Designing a minibinder against a MobA-like protein from Marinobacter

The target is a MobA-like NTP transferase domain-containing protein from an unclassified Marinobacter, or possibly one domain of it: MGHYKQLLRVPGRGTLLDNAIGQARQLSAQITVVAGAGYPLVRFRCHRQPASWIVCDNWQAGLAESLKAGVAALGPRVLGVFVVLGDQPLLDVDGLKQLARQARDNPAKALGASYGRRTGVPAWIPRALWPQVFQLEGDAGAGVILNRAGAGRVEIAGVQQDVDTPGDWRQVRAMLNAEQS

The starting minibinder is: SDEDEKLFEYIMYLLEEKKLDYNKSPEVKKLAKELERRFTERHGNAGRVVKQGQKINLSDDEADSPYPTLILI

Predicted structure:
């Protein structure tokens, strides 16, 4: 299940990854998918192609390797990077738009979605903080950097409704179908 | 294409019905690599694949976007 969840389909919405690409488009046009598990199968089934794919060979070592692989590939003119996950299909669009707007208003300020007392992805990581990205290990993610930097918090509903189990998928699919009705 | 869809479905059969582990199955990896080759040959520029260690946007057109997004899957 977990290795192939990005192939899960929602009628009328494509795959779970297609949904994540739609969410990423609320943040910016230059979208890169950093893939490990399920590549190239997820690319074959993806109807909303990103601008780029990066295949992270070391994805099993943890989320930090995927984030590092993506950030390492970014060019010199970027001011920072938005980071989203492929398994949060219920993210509020208005919350994503607020993240995008606040990052553009002040690109030097780290921003993250509120998880109560901590922040995490979806996030904006300014370029100045990228040396800390390259120090991450294991399953550590952007949250470590955001909390260390005192990142601004953005309220984005849906951050805690991730898809990890078949039960999670059934619940999320039911909620997505209700939204179409 | 019909041939590409049959290859995809055969790979899924090996993974789901035969319960092969993608990471431990050279035969599945070989078939998946062939599917990728056929997709790239047929569709070309449907999302550029960047080798790990290389840069995403060396072209001037894409370098004008200061606000990239990464999706981690």
């Amino acid at each position: 299940m977990g290795h192939y969840k990005q192939l899960l389909r929602v009628p009328g919405r494509g795959t779970l990854l297609d949904n994540a690409i739609g969410q990423a488009r609320q943040l910016s046009a230059q979208i890169t998918v950093v893939a490990g598990a399920g590549y190239p199968l997820v690319r074959f089934r993806c109807h909303r192609q990103p601008a780029s794919w990066i295949v992270c060979d070391n994805w099993q070592a943890g989320l930090a390797e995927s984030l590092k692989a993506g950030v390492a590939a970014l060019g010199p003119r970027v001011l920072g990077v938005f980071v989203v996950l492929g398994d949060q299909p219920l993210l509020d669009v208005d919350g994503l738009k607020q993240l995008a707007r606040q990052a553009r208003d002040n690109p030097a300020k780290a921003l993250g979605a509120s998880y109560g007392r901590r922040t995490g992805v979806p996030a904006w990581i300014p370029r100045a903080l990228w040396p800390q990205v390259f120090q991450l290990e294991g399953d550590a993610g952007a949250g470590v950097i955001l909390n260390r930097a005192g990142a601004g918090r953005v309220e984005i509903a849906g951050v805690q409704q991730d898809v990890d189990t078949p039960g999670d998928w059934r619940q999320v699919r039911a909620m997505l179908n209700a939204e179409q009705s | 294409s019909d041939e590409d869809e049959k290859l995809f479905e055969y790979i899924m059969y090996l993974l789901e019905e035969k319960k092969l582990d993608y990471n431990k199955s050279p035969e599945v990896k070989k078939l998946a690599k062939e599917l990728e080759r056929r997709f790239t040959e047929r569709h070309g520029n449907a999302g550029r694949v960047v080798k790990q260690g290389q840069k995403i946007n060396l072209s001037d057109d894409e370098a004008d976007s200061p606000y990239p997004t990464l999706i981690l899957i």

The binder's two helices lie against target residues around Tyr39 to Arg45. Its first strand pairs with the target near Trp53, and its second runs between target strands Gln30 to Ala35 and Gly80 to Leu85. All structures and binding changes here are computational predictions, not measurements. Edits are always to the binder, and each mutant is built from and compared with the current lead, the best design so far.

Problem. What does aspartate in place of Leu72, in the second strand, do?

Solution. Predicted binding holds steady. Leucine nestles among target Val34, Leu63, Ser66, Leu67 and Val83. Aspartate gives up that packing but hydrogen-bonds to Ser66 and keeps the backbone pairing, which may compensate.

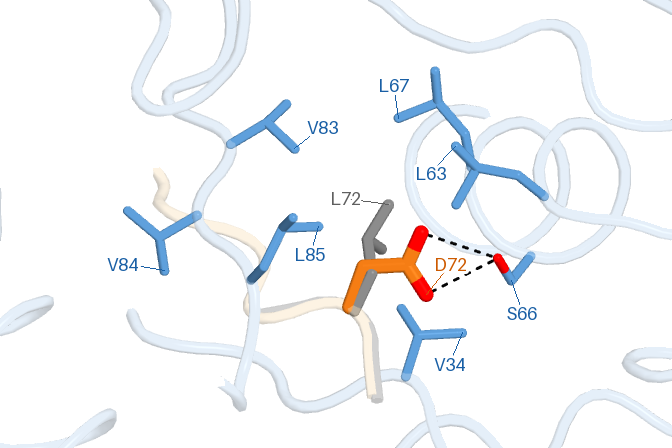
Aspartate in place of Leu72 near target Leu63, Ser66 and Val83, with the old side chain gray, the new one orange and target residues blue. Only one of the repeated predictions is pictured each time, with dashes for its possible hydrogen bonds; a bond that most other predictions lack is treated as absent in the text.

Problem. How does aspartate in place of Glu9, in the first helix, fare?

Solution. There is no predicted gain or loss. The shorter acid loses the salt bridge to target Arg45, which seems dispensable, perhaps because binder Glu5 also pairs with that arginine.

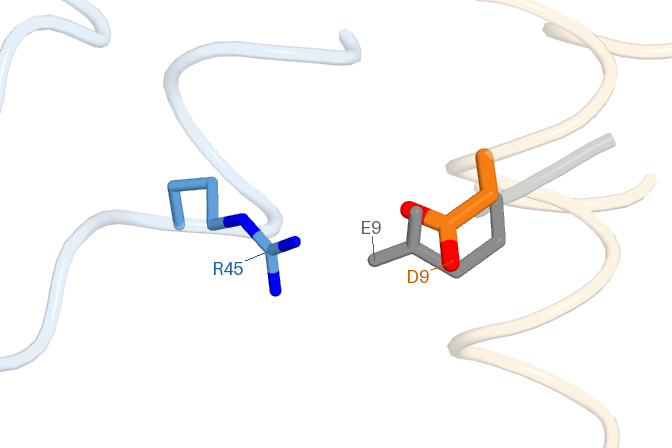
Aspartate in place of Glu9, with target Arg45.

Problem. What follows from tryptophan in place of Tyr67, in the loop before the second strand?

Solution. The prediction is essentially unchanged. Tryptophan keeps tyrosine's contacts with target Leu79, Arg104, Pro107 and Trp124 and adds Phe82 and Ala103. The larger ring fits without evident benefit.

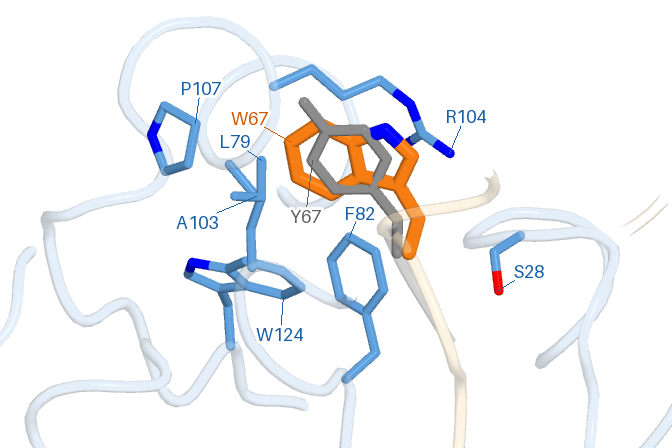
Tryptophan in place of Tyr67, with target Phe82, Arg104 and Trp124.

Problem. What about leucine in place of Val50, in the first strand?

Solution. Modelled binding stays level. Leucine keeps the backbone pairing with target Trp53, extends it to Val55 and touches Ile54. Binder Gly47 and Lys55 lose hydrogen bonds, possibly offsetting this.

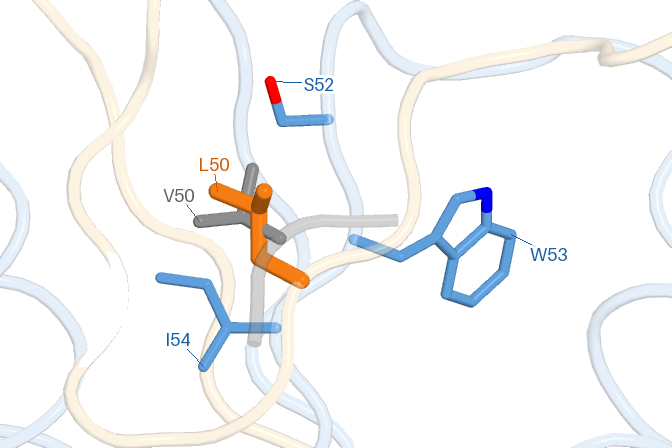
Leucine in place of Val50, with target Trp53 and Ile54.

Problem. What happens with glutamine in place of Thr40, in the second helix?

Solution. It makes no appreciable predicted difference. Both polar side chains only graze target Arg43.

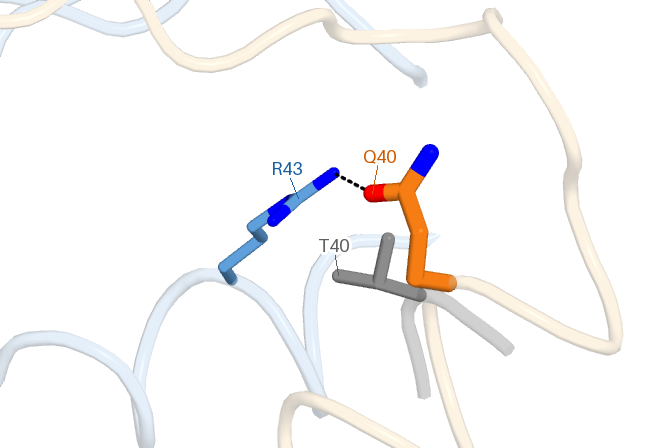
Glutamine in place of Thr40, with target Arg43.

Problem. How does isoleucine in place of Arg48, in the first strand, compare?

Solution. The prediction is a tie. Both residues bond to target Ala51 and Trp53 through the backbone, which likely explains why the charge can go.

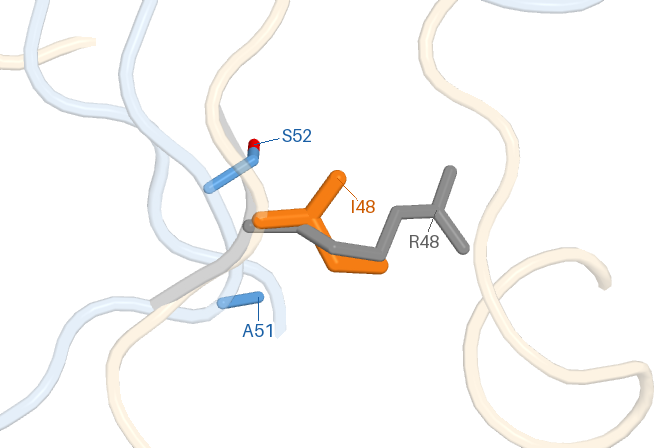
Isoleucine in place of Arg48, with target Ala51 and Ser52.

Problem. What comes of combining serine in place of Ile56, leucine in place of Ala63, threonine in place of Tyr67 and valine in place of Ile71?

Solution. Together they leave predicted binding about the same. Ser56 loses packing against target Thr32, Ile54 and Ala73, while Leu63 merely brushes target Gln30. Of tyrosine's packing partners, Thr67 keeps only target Trp124, and Val71 falls short of the target helix at Ala20 to Ala24. Backbone bonds at 56, 67 and 71 survive and may sustain the interface.

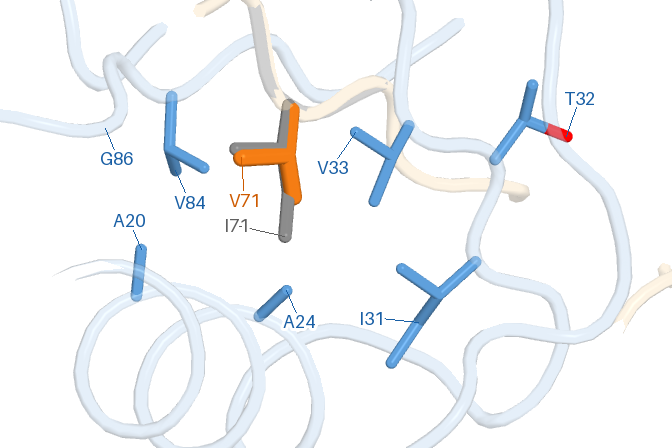
Valine in place of Ile71, with target Ala20, Val33 and Val84.

Problem. What does methionine in place of Ile71, in the second strand, do?

Solution. It brings a predicted gain and becomes the current lead. Methionine keeps the strand pairing and contacts with target Ala20, Ile21, Val33 and Val84, trading Ala24 and Ile31 for Gly86. A flexible, unbranched chain may fit this nonpolar pocket better than branched isoleucine or valine.

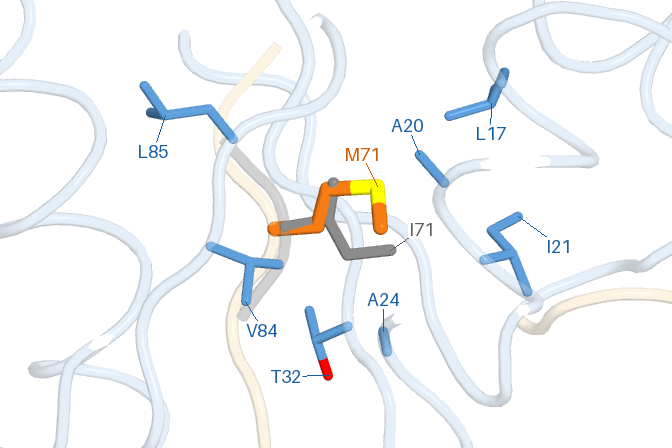
Methionine in place of Ile71, with target Ala20, Ile21 and Val84.

Problem. What is the effect of glutamate in place of Gln52, just after the first strand?

Solution. No real change is predicted. Glutamine touches target Cys56 and Ala69 and hydrogen-bonds to the Asp57 backbone. Glutamate loses these contacts and brings a like charge near Asp57; the contacts do not explain why this is tolerated.

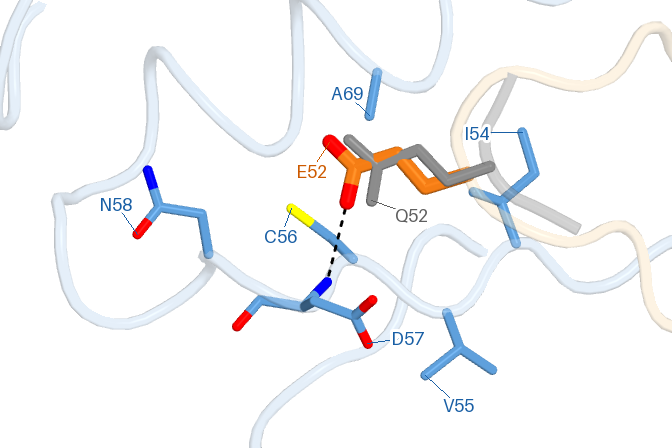
Glutamate in place of Gln52, with target Cys56, Asp57 and Ala69.

Problem. How does glutamine in place of Glu36, in the second helix, fare?

Solution. It draws level with the current lead in the prediction. The neutral amide still rests against target Tyr39 but loses the hydrogen bond to it, the Pro40 contact and the Arg43 salt bridge. The charge seems unnecessary.

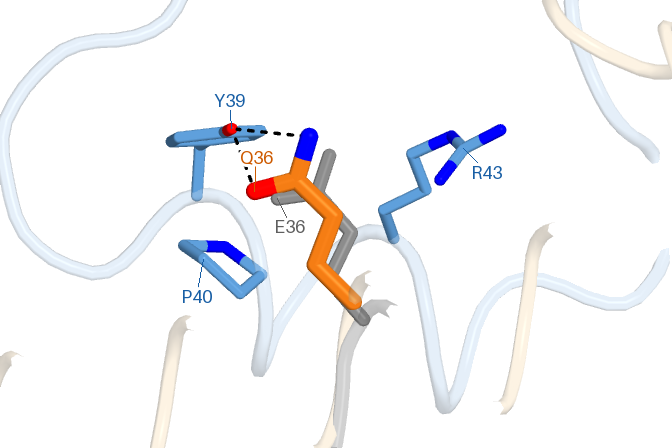
Glutamine in place of Glu36, with target Tyr39, Pro40 and Arg43.

Problem. What follows from glutamate in place of Leu70, in the second strand?

Solution. Computed binding hardly moves. Like leucine, glutamate lies against target Gly70, Leu74 and Val81 and pairs with Phe82 and Val84. A new hydrogen bond to the target's Val71 backbone may ease the cost of a charge in nonpolar surroundings.

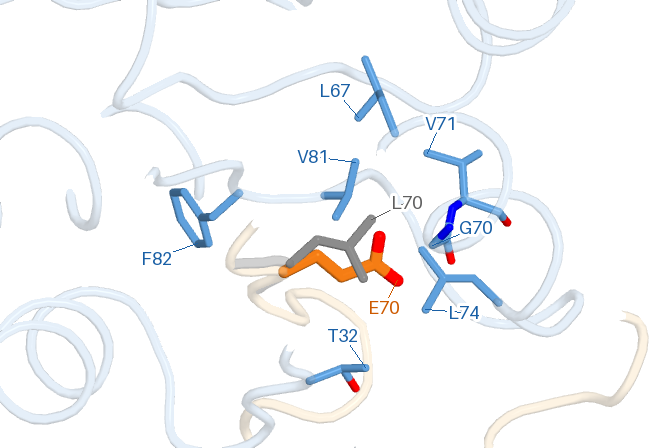
Glutamate in place of Leu70, with target Val71, Leu74 and Val81.

Problem. What about glycine in place of Pro68, just before the second strand?

Solution. Neither gain nor loss is predicted. Proline's contacts with target Leu74 and Val78 vanish, and binder Tyr67 loses some of its own. Backbone pairing with target Phe82 persists and may matter more.

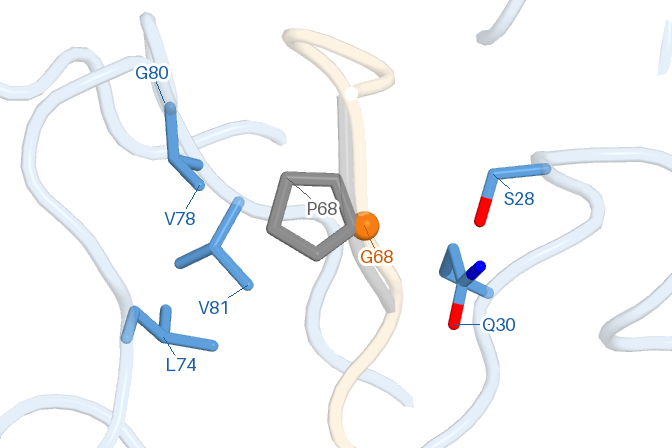
Glycine in place of Pro68, with target Leu74 and Val78.

Problem. How does valine in place of Thr69, in the second strand, compare?

Solution. The predicted result is even. Valine gives up threonine's hydrogen bonds to target Ser28 but adds packing against Leu27, Ser28 and Val84, plausibly a fair exchange. Strand pairing remains.

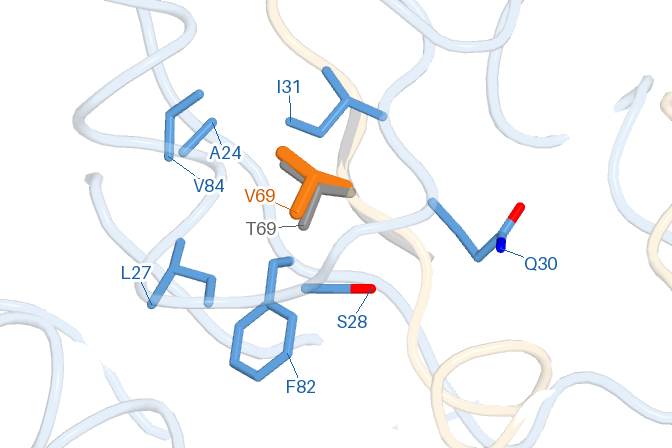
Valine in place of Thr69, with target Leu27, Ser28 and Val84.

Problem. What comes of alanine in place of Glu5, histidine in place of Tyr22, arginine in place of Leu72 and lysine in place of Ile73 together?

Solution. The mutant suffers a large predicted loss. Ala5 drops the salt bridge to target Arg45 and most contact with Phe44, while His22 gains a hydrogen bond to the target's Tyr39 backbone. Arg72 bonds to target Ser66 but leaves Val34, Leu67 and Val83. Lys73 loses isoleucine's packing against target Gln6, Leu17, Val33 and Ala35 and its backbone pairing with Val34, and sits near the like-charged target Lys5.

Since position 72 tolerates aspartate, lost packing there seems an insufficient explanation. The disruption at 73 or the adjacent positive charges could be responsible, but no edit is isolated.

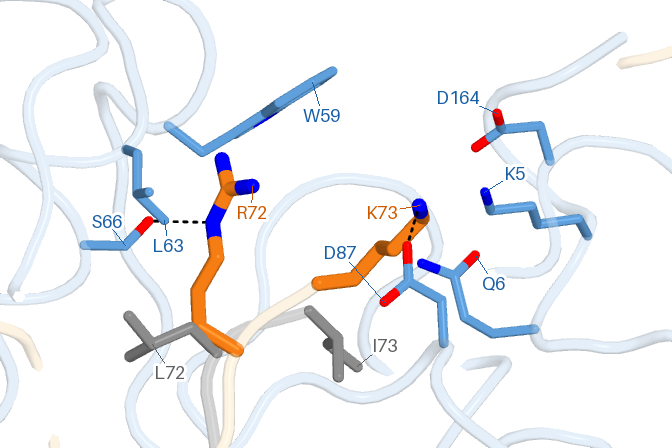
Arginine in place of Leu72 and lysine in place of Ile73, with target Lys5, Gln6, Leu63 and Ser66.

Problem. What happens on combining aspartate in place of Glu36, isoleucine in place of Ala46, glutamate in place of Asp64 and valine in place of Thr69?

Solution. A predicted gain makes this the current lead, with all four edits joining Met71. Asp36 keeps glutamate's contacts. Ile46 still touches target Gln49 but loses a backbone bond to Arg43, and Val69 again trades hydrogen bonds for packing.

Where Asp64 has no lasting contact, the longer Glu64 hydrogen-bonds to the backbone of target Gly75 and Arg77 and touches Val78. That reach may help, and Val69 alone is neutral, but credit belongs to the combination.

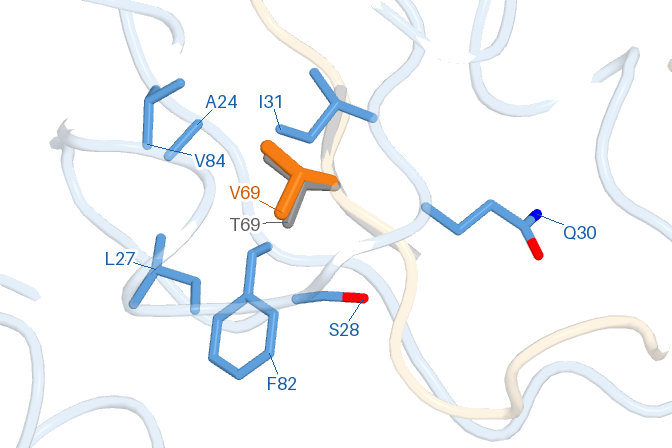
Valine in place of Thr69, with target Leu27, Ile31 and Phe82.

Problem. What does lysine in place of Asn57, in the long loop, do?

Solution. Predicted binding stays put, probably because neither side chain makes sustained contact with the target.

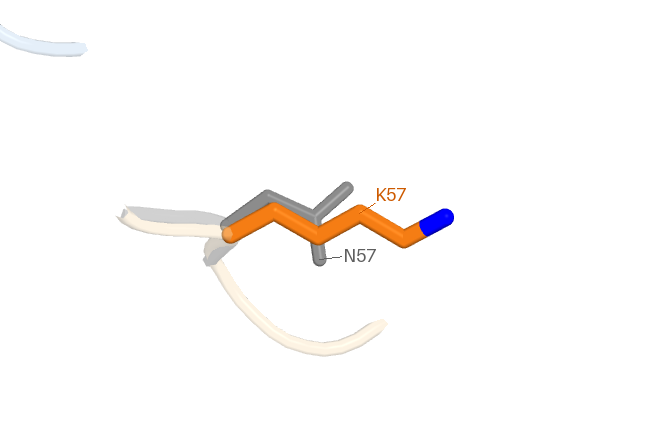
Lysine in place of Asn57, with no target residue close enough to draw.

Problem. What is the effect of glycine in place of Asp36, in the second helix?

Solution. The outcome is a predicted gain, and this mutant becomes the current lead. Glycine abandons the hydrogen bond to target Tyr39 and the salt bridge to Arg43, while binder Tyr22 gains contact with target Ala37 and Gly38. Removing the side chain may let the surfaces settle together, though the contacts do not clearly explain the gain.

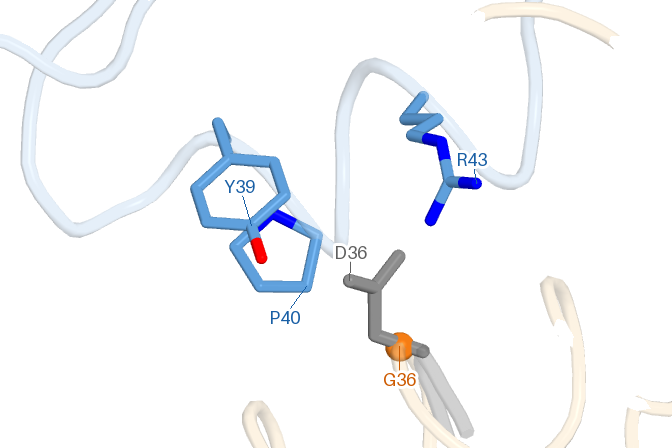
Glycine in place of Asp36, with target Tyr39, Pro40 and Arg43.

Problem. How does glutamate in place of Gln52 fare in this new background?

Solution. Again the prediction shows no appreciable change. Glutamine's contacts give way to a like charge near target Asp57, so this position seems to contribute little.

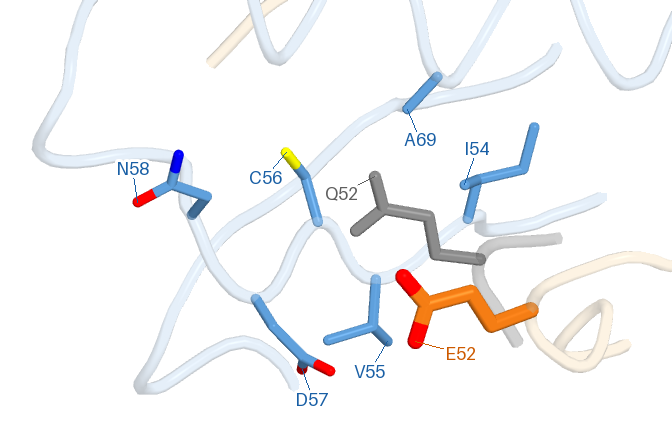
Glutamate in place of Gln52, with target Cys56, Asp57 and Ala69.

The best design overall carries Gly36, Ile46, Glu64, Val69 and Met71, with a confidently modelled interface and a large predicted gain over the start: SDEDEKLFEYIMYLLEEKKLDYNKSPEVKKLAKELGRRFTERHGNIGRVVKQGQKINLSDDEAESPYPVLMLI

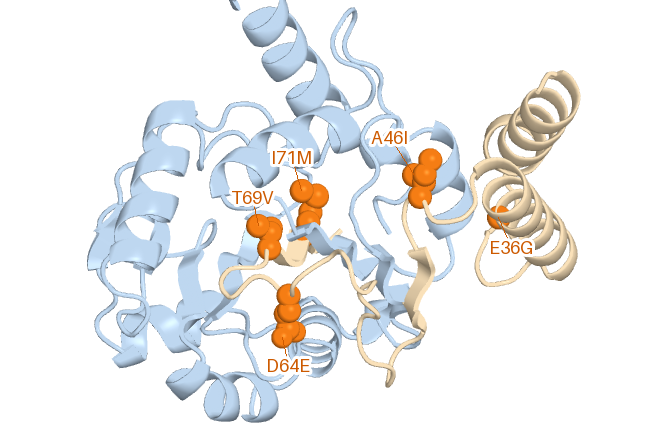
The final complex, with the target pale blue, the binder pale orange and side chains that differ from the start as orange spheres.

The predictions favor a binder whose residues 68 to 73 pair through the backbone with both flanking target strands. Methionine is preferred at 71, in the pocket of target Ala20, Ile21, Val33 and Val84. Binder positions 69, 70 and 72 accept nonpolar or certain polar side chains, while 73 is best left as nonpolar isoleucine. The first strand supplies further backbone pairing, and binder Phe8, Leu35 and Phe39, never varied, cover the target around Leu41 to Phe44.

The modelled interface also favors glycine at 36 and, as part of a group of edits, a glutamate at 64 that reaches the target's Gly75 to Arg77 loop. The salt bridges from binder positions 9 and 36 appear expendable, and extra bulk at 67 brings no predicted gain. The main thing to avoid is the combination that strips Glu5 and puts positive charges at 72 and 73, near target Lys5.